A nanobody against a DUF982 domain protein: reading the interface one substitution at a time

A histidine on a helix, with a valine just before it in the chain, is the landmark of the surface explored here. Around it lie greasy helical side chains, a pair of cysteines and a few charged residues. The target is a DUF982 domain-containing protein from Hyphomicrobiales, and DUF marks a domain of unknown function.

Target sequence: MQQQDRPEASQIVWLTPVDLHIEGQGHRILRGPCDALCYLVHEWSSIHGLYYERAKQSCIEALHHTRCAEEARRDVLSAVEHSADQTSH

The binder is a nanobody, a single antibody domain that usually meets its target through three loops, CDR1, CDR2 and CDR3.

Starting binder sequence: QVQLQESGGGSVQPGGSLTLSCAASGYDLEFMTFGWFRQAPGKENEGVAAINVLVGSTTYADSVKGRFTISRDNAKDTVYLRMNSLKPEDTAIYYCASVPLNRPVFEEPEYWGQGTQVTVSS

Modelled complex:
Amino acid sequence: MQQQDRPEASQIVWLTPVDLHIEGQGHRILRGPCDALCYLVHEWSSIHGLYYERAKQSCIEALHHTRCAEEARRDVLSAVEHSADQTSH
Amino acid sequence: QVQLQESGGGSVQPGGSLTLSCAASGYDLEFMTFGWFRQAPGKENEGVAAINVLVGSTTYADSVKGRFTISRDNAKDTVYLRMNSLKPEDTAIYYCASVPLNRPVFEEPEYWGQGTQVTVSS
């Protein structure tokens, strides 16, 4: 009865949310690694290059507390920056 | 798309136990939150238990805490609900549901199973 669940994954937040403005999709606010992971897995329309896979892995590791959340943020930004088509497909 | 199929329902006496299974198929299942809901006759749908597959965290409705346990099969995409100390008020159709991992499954479920009947009566 007194077992504690781990904190909810969505409670891990970045100091500054990532604000993405994607042509054809409008604004997308990512508040932390959980939001970012859902964006990468369910909403990403570009090819899955090396930067994409790195960002995805970094977010998973942040959610397991084995990587700094702010480091995952930088990896997500790198994936967005290096996507072949920032204007969407 | 995600497909969900429940099994394990049936009739038991008060105080009995049952385990429900939810077999999931589709893509990106490890990035989902799964939940169990129930609907008793004449009542609204109620969230019962949820599990975030990626991190393993769980949530329970107050009415089932200490009696029900949600879990998953690490090697397979199956989610379980073990129900102990069953009461007549637990009688309902039980549904499995899922959403992306950062969304509240109890508020905005996206995919649903067909349901399995659980009846608790003496």
């Amino acid at each position: 009865m007194q077992q504690q669940d781990r904190p909810e994954a969505s409670q891990i937040v970045w100091l500054t949310p990532v604000d993405l403005h994607i042509e054809g999709q409008g604004h997308r606010i990512l508040r932390g690694p959980c939001d970012a992971l859902c964006y990468l897995v369910h909403e990403w329309s570009s090819i899955h290059g090396l930067y994409y896979e790195r960002a995805k892995q970094s977010c998973i590791e942040a959610l397991h507390h084995t990587r700094c959340a702010e480091e995952a943020r930088r990896d997500v930004l790198s994936a967005v920056e290096h996507s072949a088509d920032q204007t969407s497909h | 798309q995600v497909q969900l199929q429940e099994s394990g329902g049936g009739s038991v006496q008060p105080g009995g136990s049952l385990t429900l299974s939810c077999a999931a198929s589709g893509y990106d299942l490890e990035f989902m939150t799964f939940g169990w809901f129930r609907q008793a006759p004449g009542k609204e749908n109620e969230g019962v238990a949820a599990i975030n597959v990626l991190v393993g965290s769980t949530t329970y409705a107050d009415s089932v805490k200490g009696r029900f346990t949600i879990s998953r099969d690490n090697a397979k995409d199956t989610v379980y609900l073990r129900m102990n100390s069953l009461k007549p008020e637990d009688t309902a159709i039980y549904y499995c549901a899922s959403v992306p991992l950062n969304r509240p499954v109890f508020e905005e479920p996206e995919y649903w199973g067909q349901g399995t009947q659980v009846t608790v009566s003496s």

Numbering simply runs along each chain. The landmark histidine is the target's H42, and its neighbor is V41. Structures and outcomes alike were computed, not measured: they are plausible model predictions that nobody has tested. The model could not place the starting binder on the target with any confidence. Each mutant below was built on the parent, meaning the best design up to that point.

Within the binder, the V53→G/V55→L/L101→P change was predicted to decrease its affinity for the target, so the parent stayed. The first two positions sit in CDR2 and the third in CDR3. With no reliable placement before or after, there were no contacts to explain the result, and the loss can't be pinned on any one substitution.

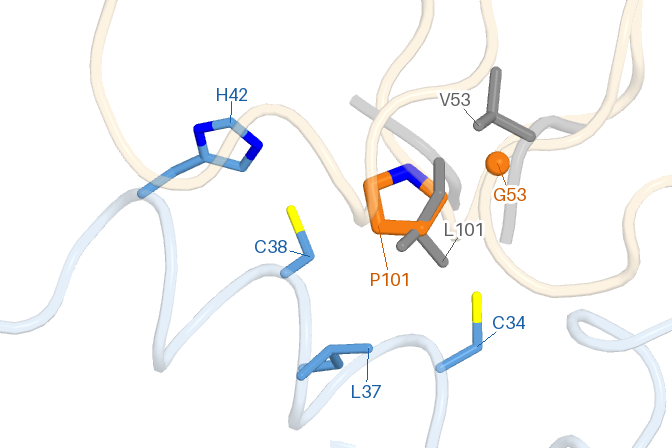
Close-up of L101→P and V53→G, with the old side chains gray, the new ones orange and target residues C34, L37, C38 and H42 blue. Each close-up shows one of several predicted models, with close polar atoms joined by dashes; the discussion ignores those that don't recur across predictions.

Next came M32→H/T58→Q/N102→L, one substitution in each CDR. Predicted call: reduces binding. The parent was kept. Histidine and glutamine brought in polar groups while leucine removed one, but again the model offered no dependable contacts, so the cause stayed open.

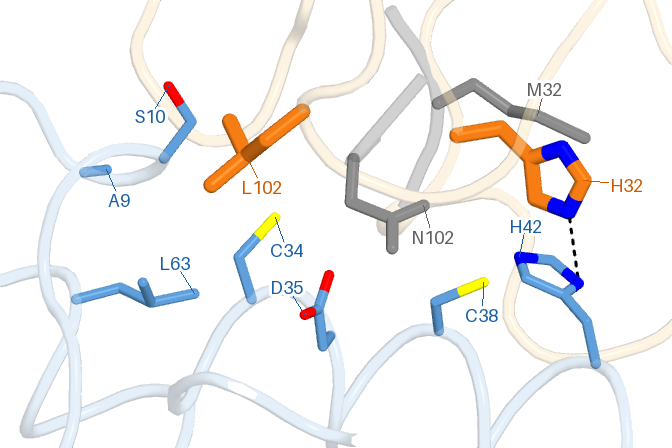
Close-up of N102→L and M32→H, with target residues including C34, D35, C38 and H42.

The L54→P/P100→K/L101→V variant was thought to leave this binder less able to bind the target, and the parent did not change. L54 is in CDR2, the other two in CDR3. Proline stiffens a backbone and lysine adds a positive charge, but neither effect could be tied to a contact here.

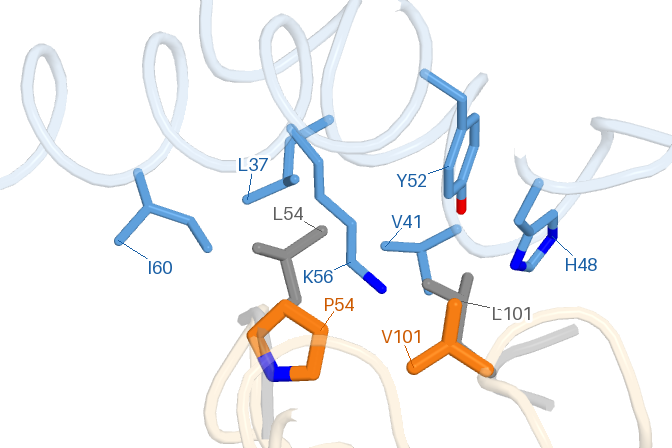
Close-up of L54→P and L101→V, the old binder laid onto the new pose, with target residues including L37, V41, K56 and I60.

Applied to the parent, D28→G/E107→R was predicted to favor binding, and this mutant became the new parent. It also came with a usable picture of the interface. In CDR1, G28 lightly touched the target's V41 and H42. In CDR3, R107 lay against the target's D5. Swapping a negative side chain for a positive one beside an aspartate probably helped, though the two substitutions were never separated.

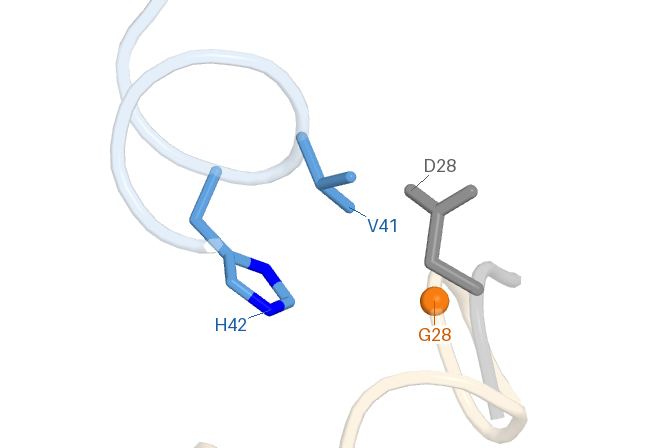
Close-up of D28→G beside target residues V41 and H42.

F31→W/L54→T/S57→P was scored next. Predicted verdict: a large loss, so the parent held. In the parent, F31 of CDR1 nestled among the target's L37, V41, K56 and I60. In CDR2, L54 packed against H64 and hydrogen-bonded to it through its backbone, while S57 just grazed E8. None of this could be placed confidently in the mutant. Tryptophan may have been too large for its spot, and threonine gave up some of leucine's greasy surface, but the shares of blame are unknown.

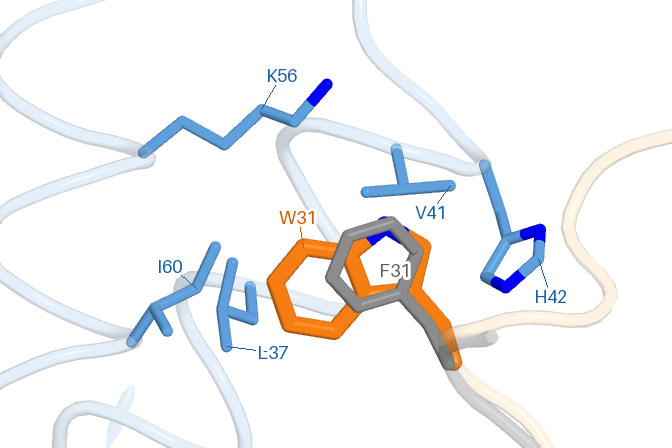
Close-up of F31→W, the variant laid onto the earlier design's pose, with target residues L37, V41, H42, K56 and I60.

Carrying G28→I/S57→Y/R103→I, the binder was expected to attach far less firmly to the target. The parent was retained. All three positions had only light contacts to begin with: G28 with V41 and H42, S57 with E8, and R103 of CDR3 with P7. Two of the new side chains were much bulkier than the ones they replaced, which may have crowded the interface, and the model lost its confident placement.

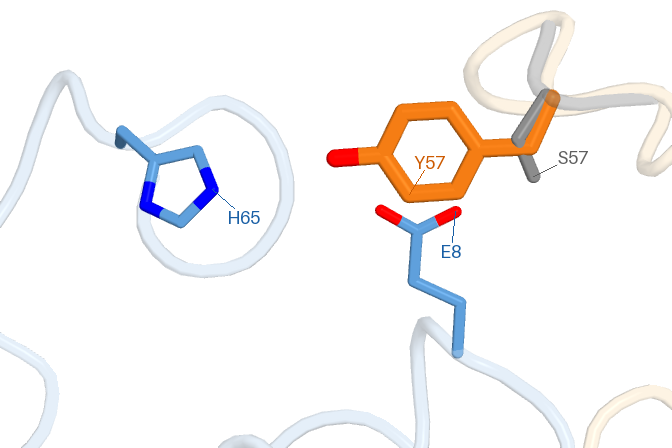
Close-up of S57→Y, the variant laid onto the earlier design's pose, with target residues E8 and H65.

Within the binder, the Y27→G/G28→Y/F31→Y change, all in CDR1, was predicted to decrease its affinity for the target, and the parent remained. Y27 had rested on V41, G28 had brushed V41 and H42, and F31 had filled the greasy patch around L37, V41 and I60. The mutant gave no dependable contacts. Tyrosine at 31 would bring a polar hydroxyl to that patch, a possible but unproven cost.

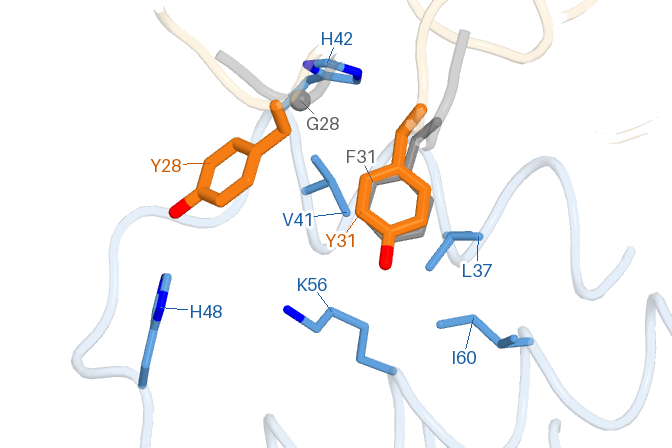
Close-up of F31→Y and G28→Y, with target residues including L37, V41, H42 and I60.

CDR3 was the subject of P100→L/P104→L/R107→H. Predicted call: strongly reduces binding. The parent stayed in place. P100 had packed against the target's C38 and H42, while P104 and R107 had both sat against D5. Histidine is less reliably positive than arginine, so it may have suited D5 less well, but the two lost prolines could matter just as much.

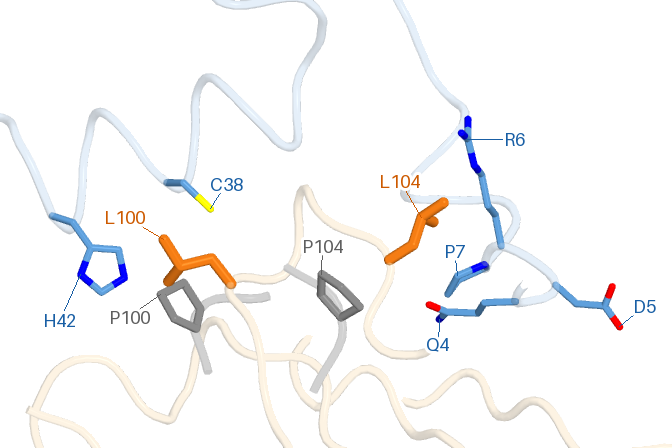
Close-up of P100→L and P104→L, with target residues including D5, P7, C38 and H42.

The Y27→L/F31→V/L101→M variant was thought to leave this binder much better able to bind the target, and it became the new parent. L27 now only skimmed H42, where Y27 had packed on V41. V31 kept L37 and V41, gave up K56 and I60, and gained H42. M101 kept C34 and C38 and added L37. Elsewhere, the binder's E30 formed a salt bridge with K56, while R107 lost its contact with D5. The new salt bridge pairs opposite charges and may have contributed, but the three substitutions came as a package.

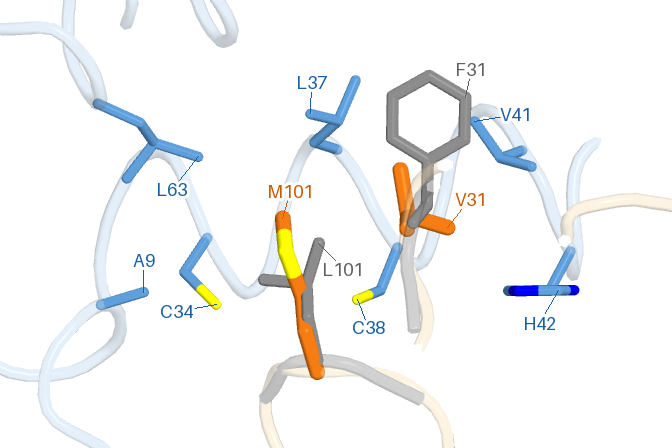
Close-up of F31→V and L101→M, with target residues including C34, L37, C38, V41 and H42.

Applied to the parent, G28→N/P100→F was predicted to disfavor binding strongly, so the parent was unchanged. By now G28 was making a backbone hydrogen bond to H42, and P100 packed on the same histidine. Both contacts became uncertain. Two larger side chains arriving around H42 may have been hard to fit, with no way to tell which mattered more.

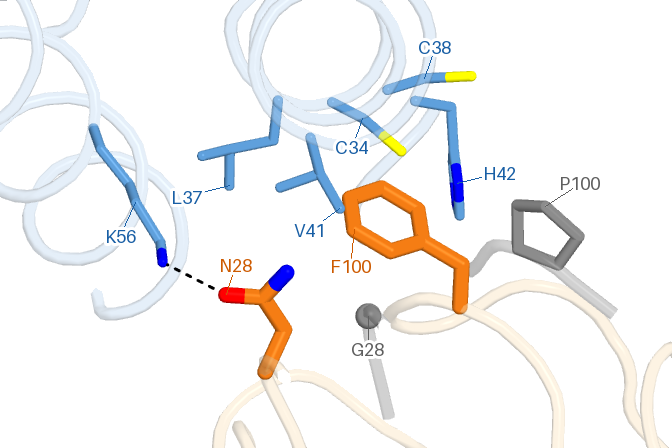
Close-up of P100→F and G28→N, with target residues including C38, V41, H42 and K56.

G28→L was then scored by itself. Predicted verdict: a large loss, and the parent was kept. With nothing else altered, this result belongs to position 28. Glycine had no side chain to accommodate as its backbone bonded to H42; leucine's bulk probably disturbed that arrangement, and the confident placement disappeared.

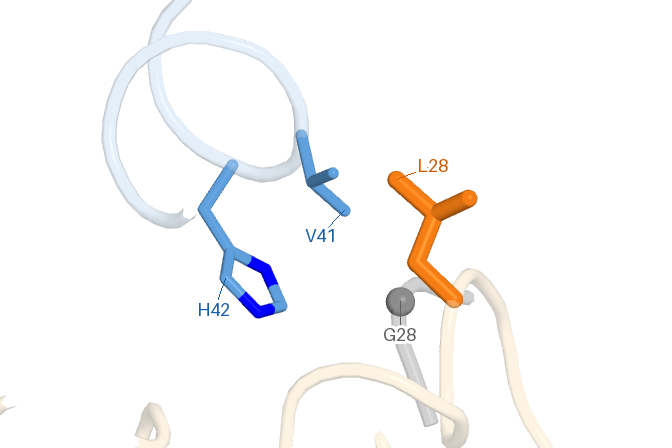
Close-up of G28→L, the variant laid onto the earlier design's pose, with target residues V41 and H42.

Carrying V55→L alone, the binder was expected to attach more firmly to the target, and it became the new parent. V55 in CDR2 had packed on the target's L63; the longer leucine reached both L63 and H64. That extra greasy contact is the likely benefit. It came at a price, since L54 lost its backbone hydrogen bond to H64 and M101 lost its packing on L37 and C38.

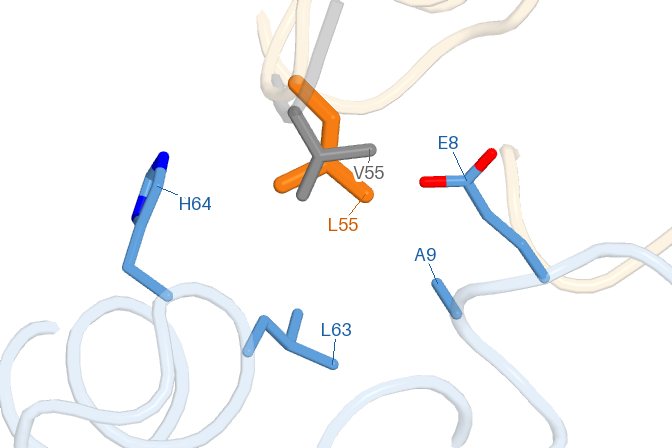
Close-up of V55→L, with target residues E8, A9, L63 and H64.

Within the binder, the L55→F/F106→R change was predicted to decrease its affinity for the target by a wide margin, leaving the parent as it was. L55 had been packed on L63 and H64, whereas F106 in CDR3 had no steady contact with the target. Phenylalanine's rigid ring may not have fitted where leucine did, but the new arginine clouds that reading.

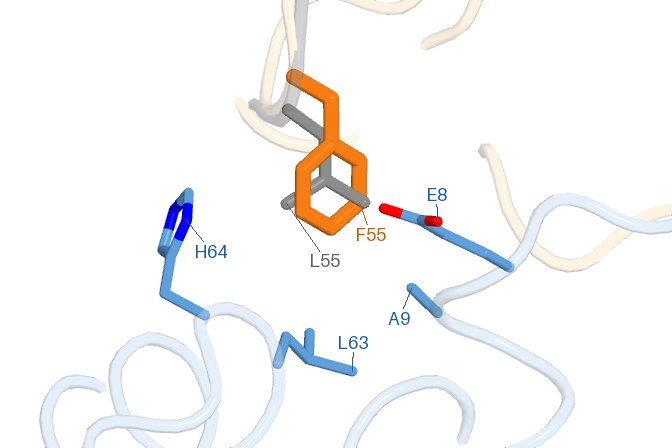
Close-up of L55→F, with target residues E8, A9, L63 and H64.

Another mixed set was L55→E/S57→A/R107→H. Predicted call: strongly reduces binding. The parent survived. E55 kept only a faint touch on L63 and H64, A57 lost the hydrogen bond S57 had made to E8, and H107 no longer met D5. G28's bond to H42 and P100's packing on C38 went too. L54 regained its backbone bond to H64, V31 reached C38 and M101 reached L37, evidently not enough to compensate. A charged glutamate is a poor match for L63, which may be part of the story.

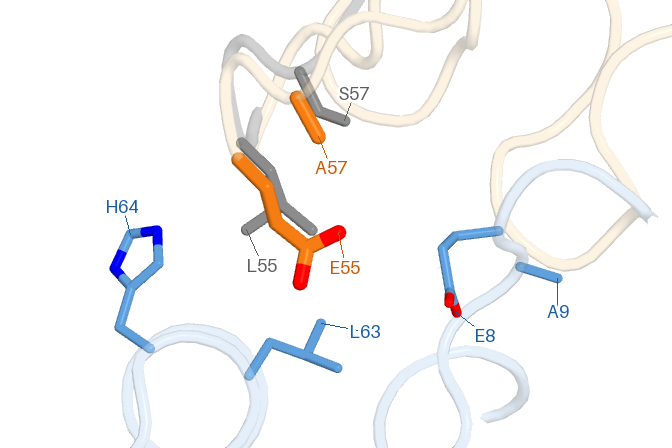
Close-up of L55→E and S57→A, with target residues E8, A9, L63 and H64.

The G28→L/L54→Q/L55→D variant was thought to leave this binder far less able to bind the target, so the parent stood. G28→L had already been costly alone. Here it was joined by two polar replacements for leucines that had packed on H64 and, for L55, L63 as well. Losing that greasy surface probably did not help, though its separate cost can't be read from this mutant.

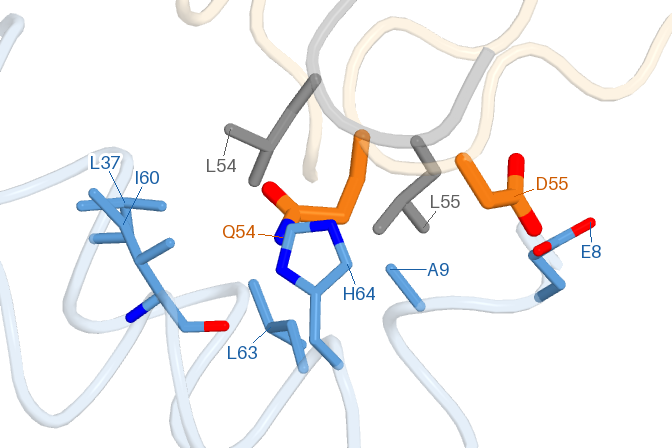
Close-up of L54→Q and L55→D, the variant laid onto the earlier design's pose, with target residues including L37, L63 and H64.

Applied to the parent, G28→D/V31→F/M32→L was predicted to be about binding-neutral, and the parent was kept. D28 packed on V41 but lost the backbone bond to H42. F31 recovered K56 and I60 while giving up H42, and L32 only grazed H42, where M32 had packed. The E30–K56 salt bridge and P100's contact with C38 also vanished. Gains and losses seem to have roughly balanced.

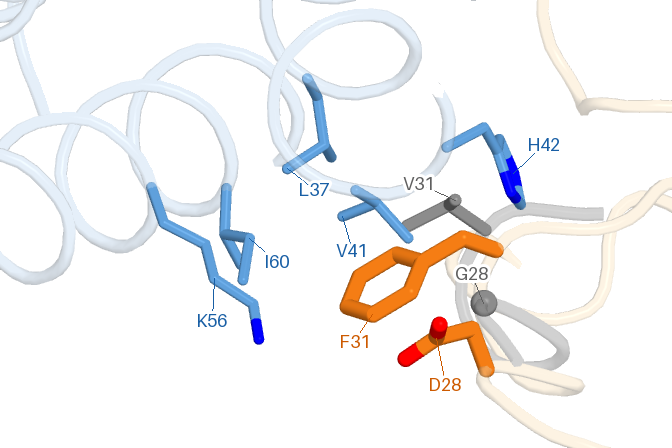
Close-up of V31→F and G28→D, with target residues L37, V41, H42, K56 and I60.

L27→F was scored as a single substitution. Predicted verdict: neutral, more or less, with no change of parent. L27 had brushed H42; F27 brushed V41 and H42, and P104 lost its packing on D5. One greasy side chain had replaced another at a lightly used position, which may be why so little changed.

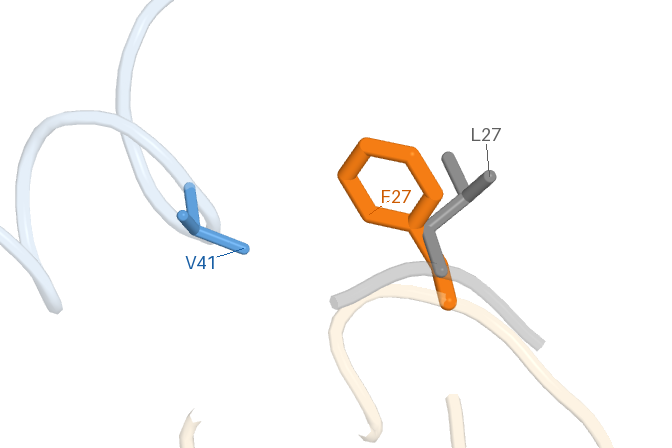
Close-up of L27→F beside target residue V41.

Carrying L54→Y/F106→Y, the binder was expected to attach much less firmly to the target, and the parent was retained. L54 had packed on H64, while F106 had no steady contact to lose. Tyrosine is larger and more polar than leucine, so it may have suited the spot beside H64 poorly, but the pair was not split.

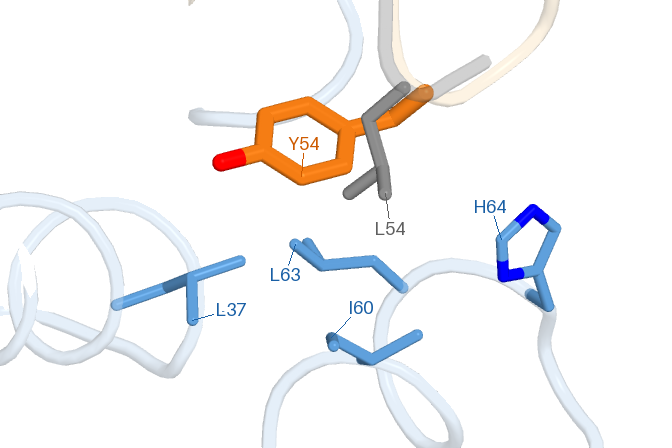
Close-up of L54→Y, the variant laid onto the earlier design's pose, with target residues L37, I60, L63 and H64.

That left the V55→L mutant as the best design overall. It also carries D28→G, E107→R, Y27→L, F31→V and L101→M, and was predicted to bind far better than the starting binder. The model was moderately confident in its interface.

Final binder sequence: QVQLQESGGGSVQPGGSLTLSCAASGLGLEVMTFGWFRQAPGKENEGVAAINVLLGSTTYADSVKGRFTISRDNAKDTVYLRMNSLKPEDTAIYYCASVPMNRPVFREPEYWGQGTQVTVSS

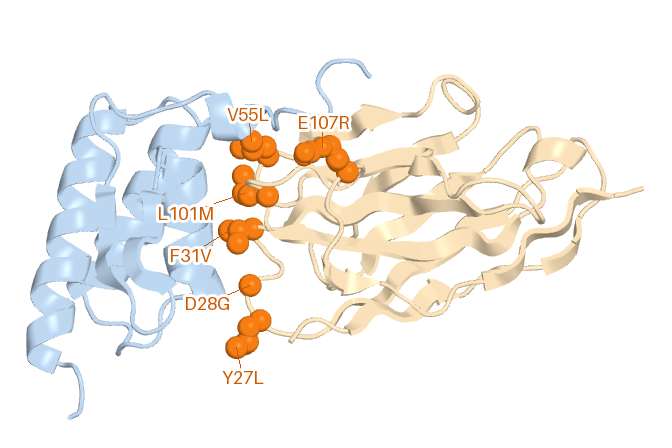
The whole final complex, with the target pale blue, the binder pale orange and the side chains that differ from the start shown as orange spheres.

What does this target want from a binder? Around H42, L37 and V41, the predictions favor a compact CDR1. Glycine at 28 looked best supported: leucine alone was costly, while aspartate was tolerated only in a mixed mutant. Position 31 accepted valine or phenylalanine, but tryptophan and tyrosine appeared only in losing combinations. Position 27 looked forgiving, with leucine and phenylalanine nearly equal. E30 can pair with K56, though one mutant lost that bridge at little predicted cost.

In CDR2, the predictions favor leucine at 55, against L63 and H64; glutamate, aspartate and phenylalanine there all came with losses, always in company. Leucine at 54 also seems worth keeping, since proline, threonine, glutamine and tyrosine each featured in a weaker mutant. A small serine at 57 can hydrogen-bond to E8.

In CDR3, P100 covers C38 and H42, M101 packs on C34, and N102 packs on C34, D35 and C38 while hydrogen-bonding to D35. P104 meets D5 and P7, and R107 offers D5 a positive charge, although that contact came and went among the better designs. The predictions favor leaving these in place. Above all, they advise against bulk at 28 and, more tentatively, against charge at 55.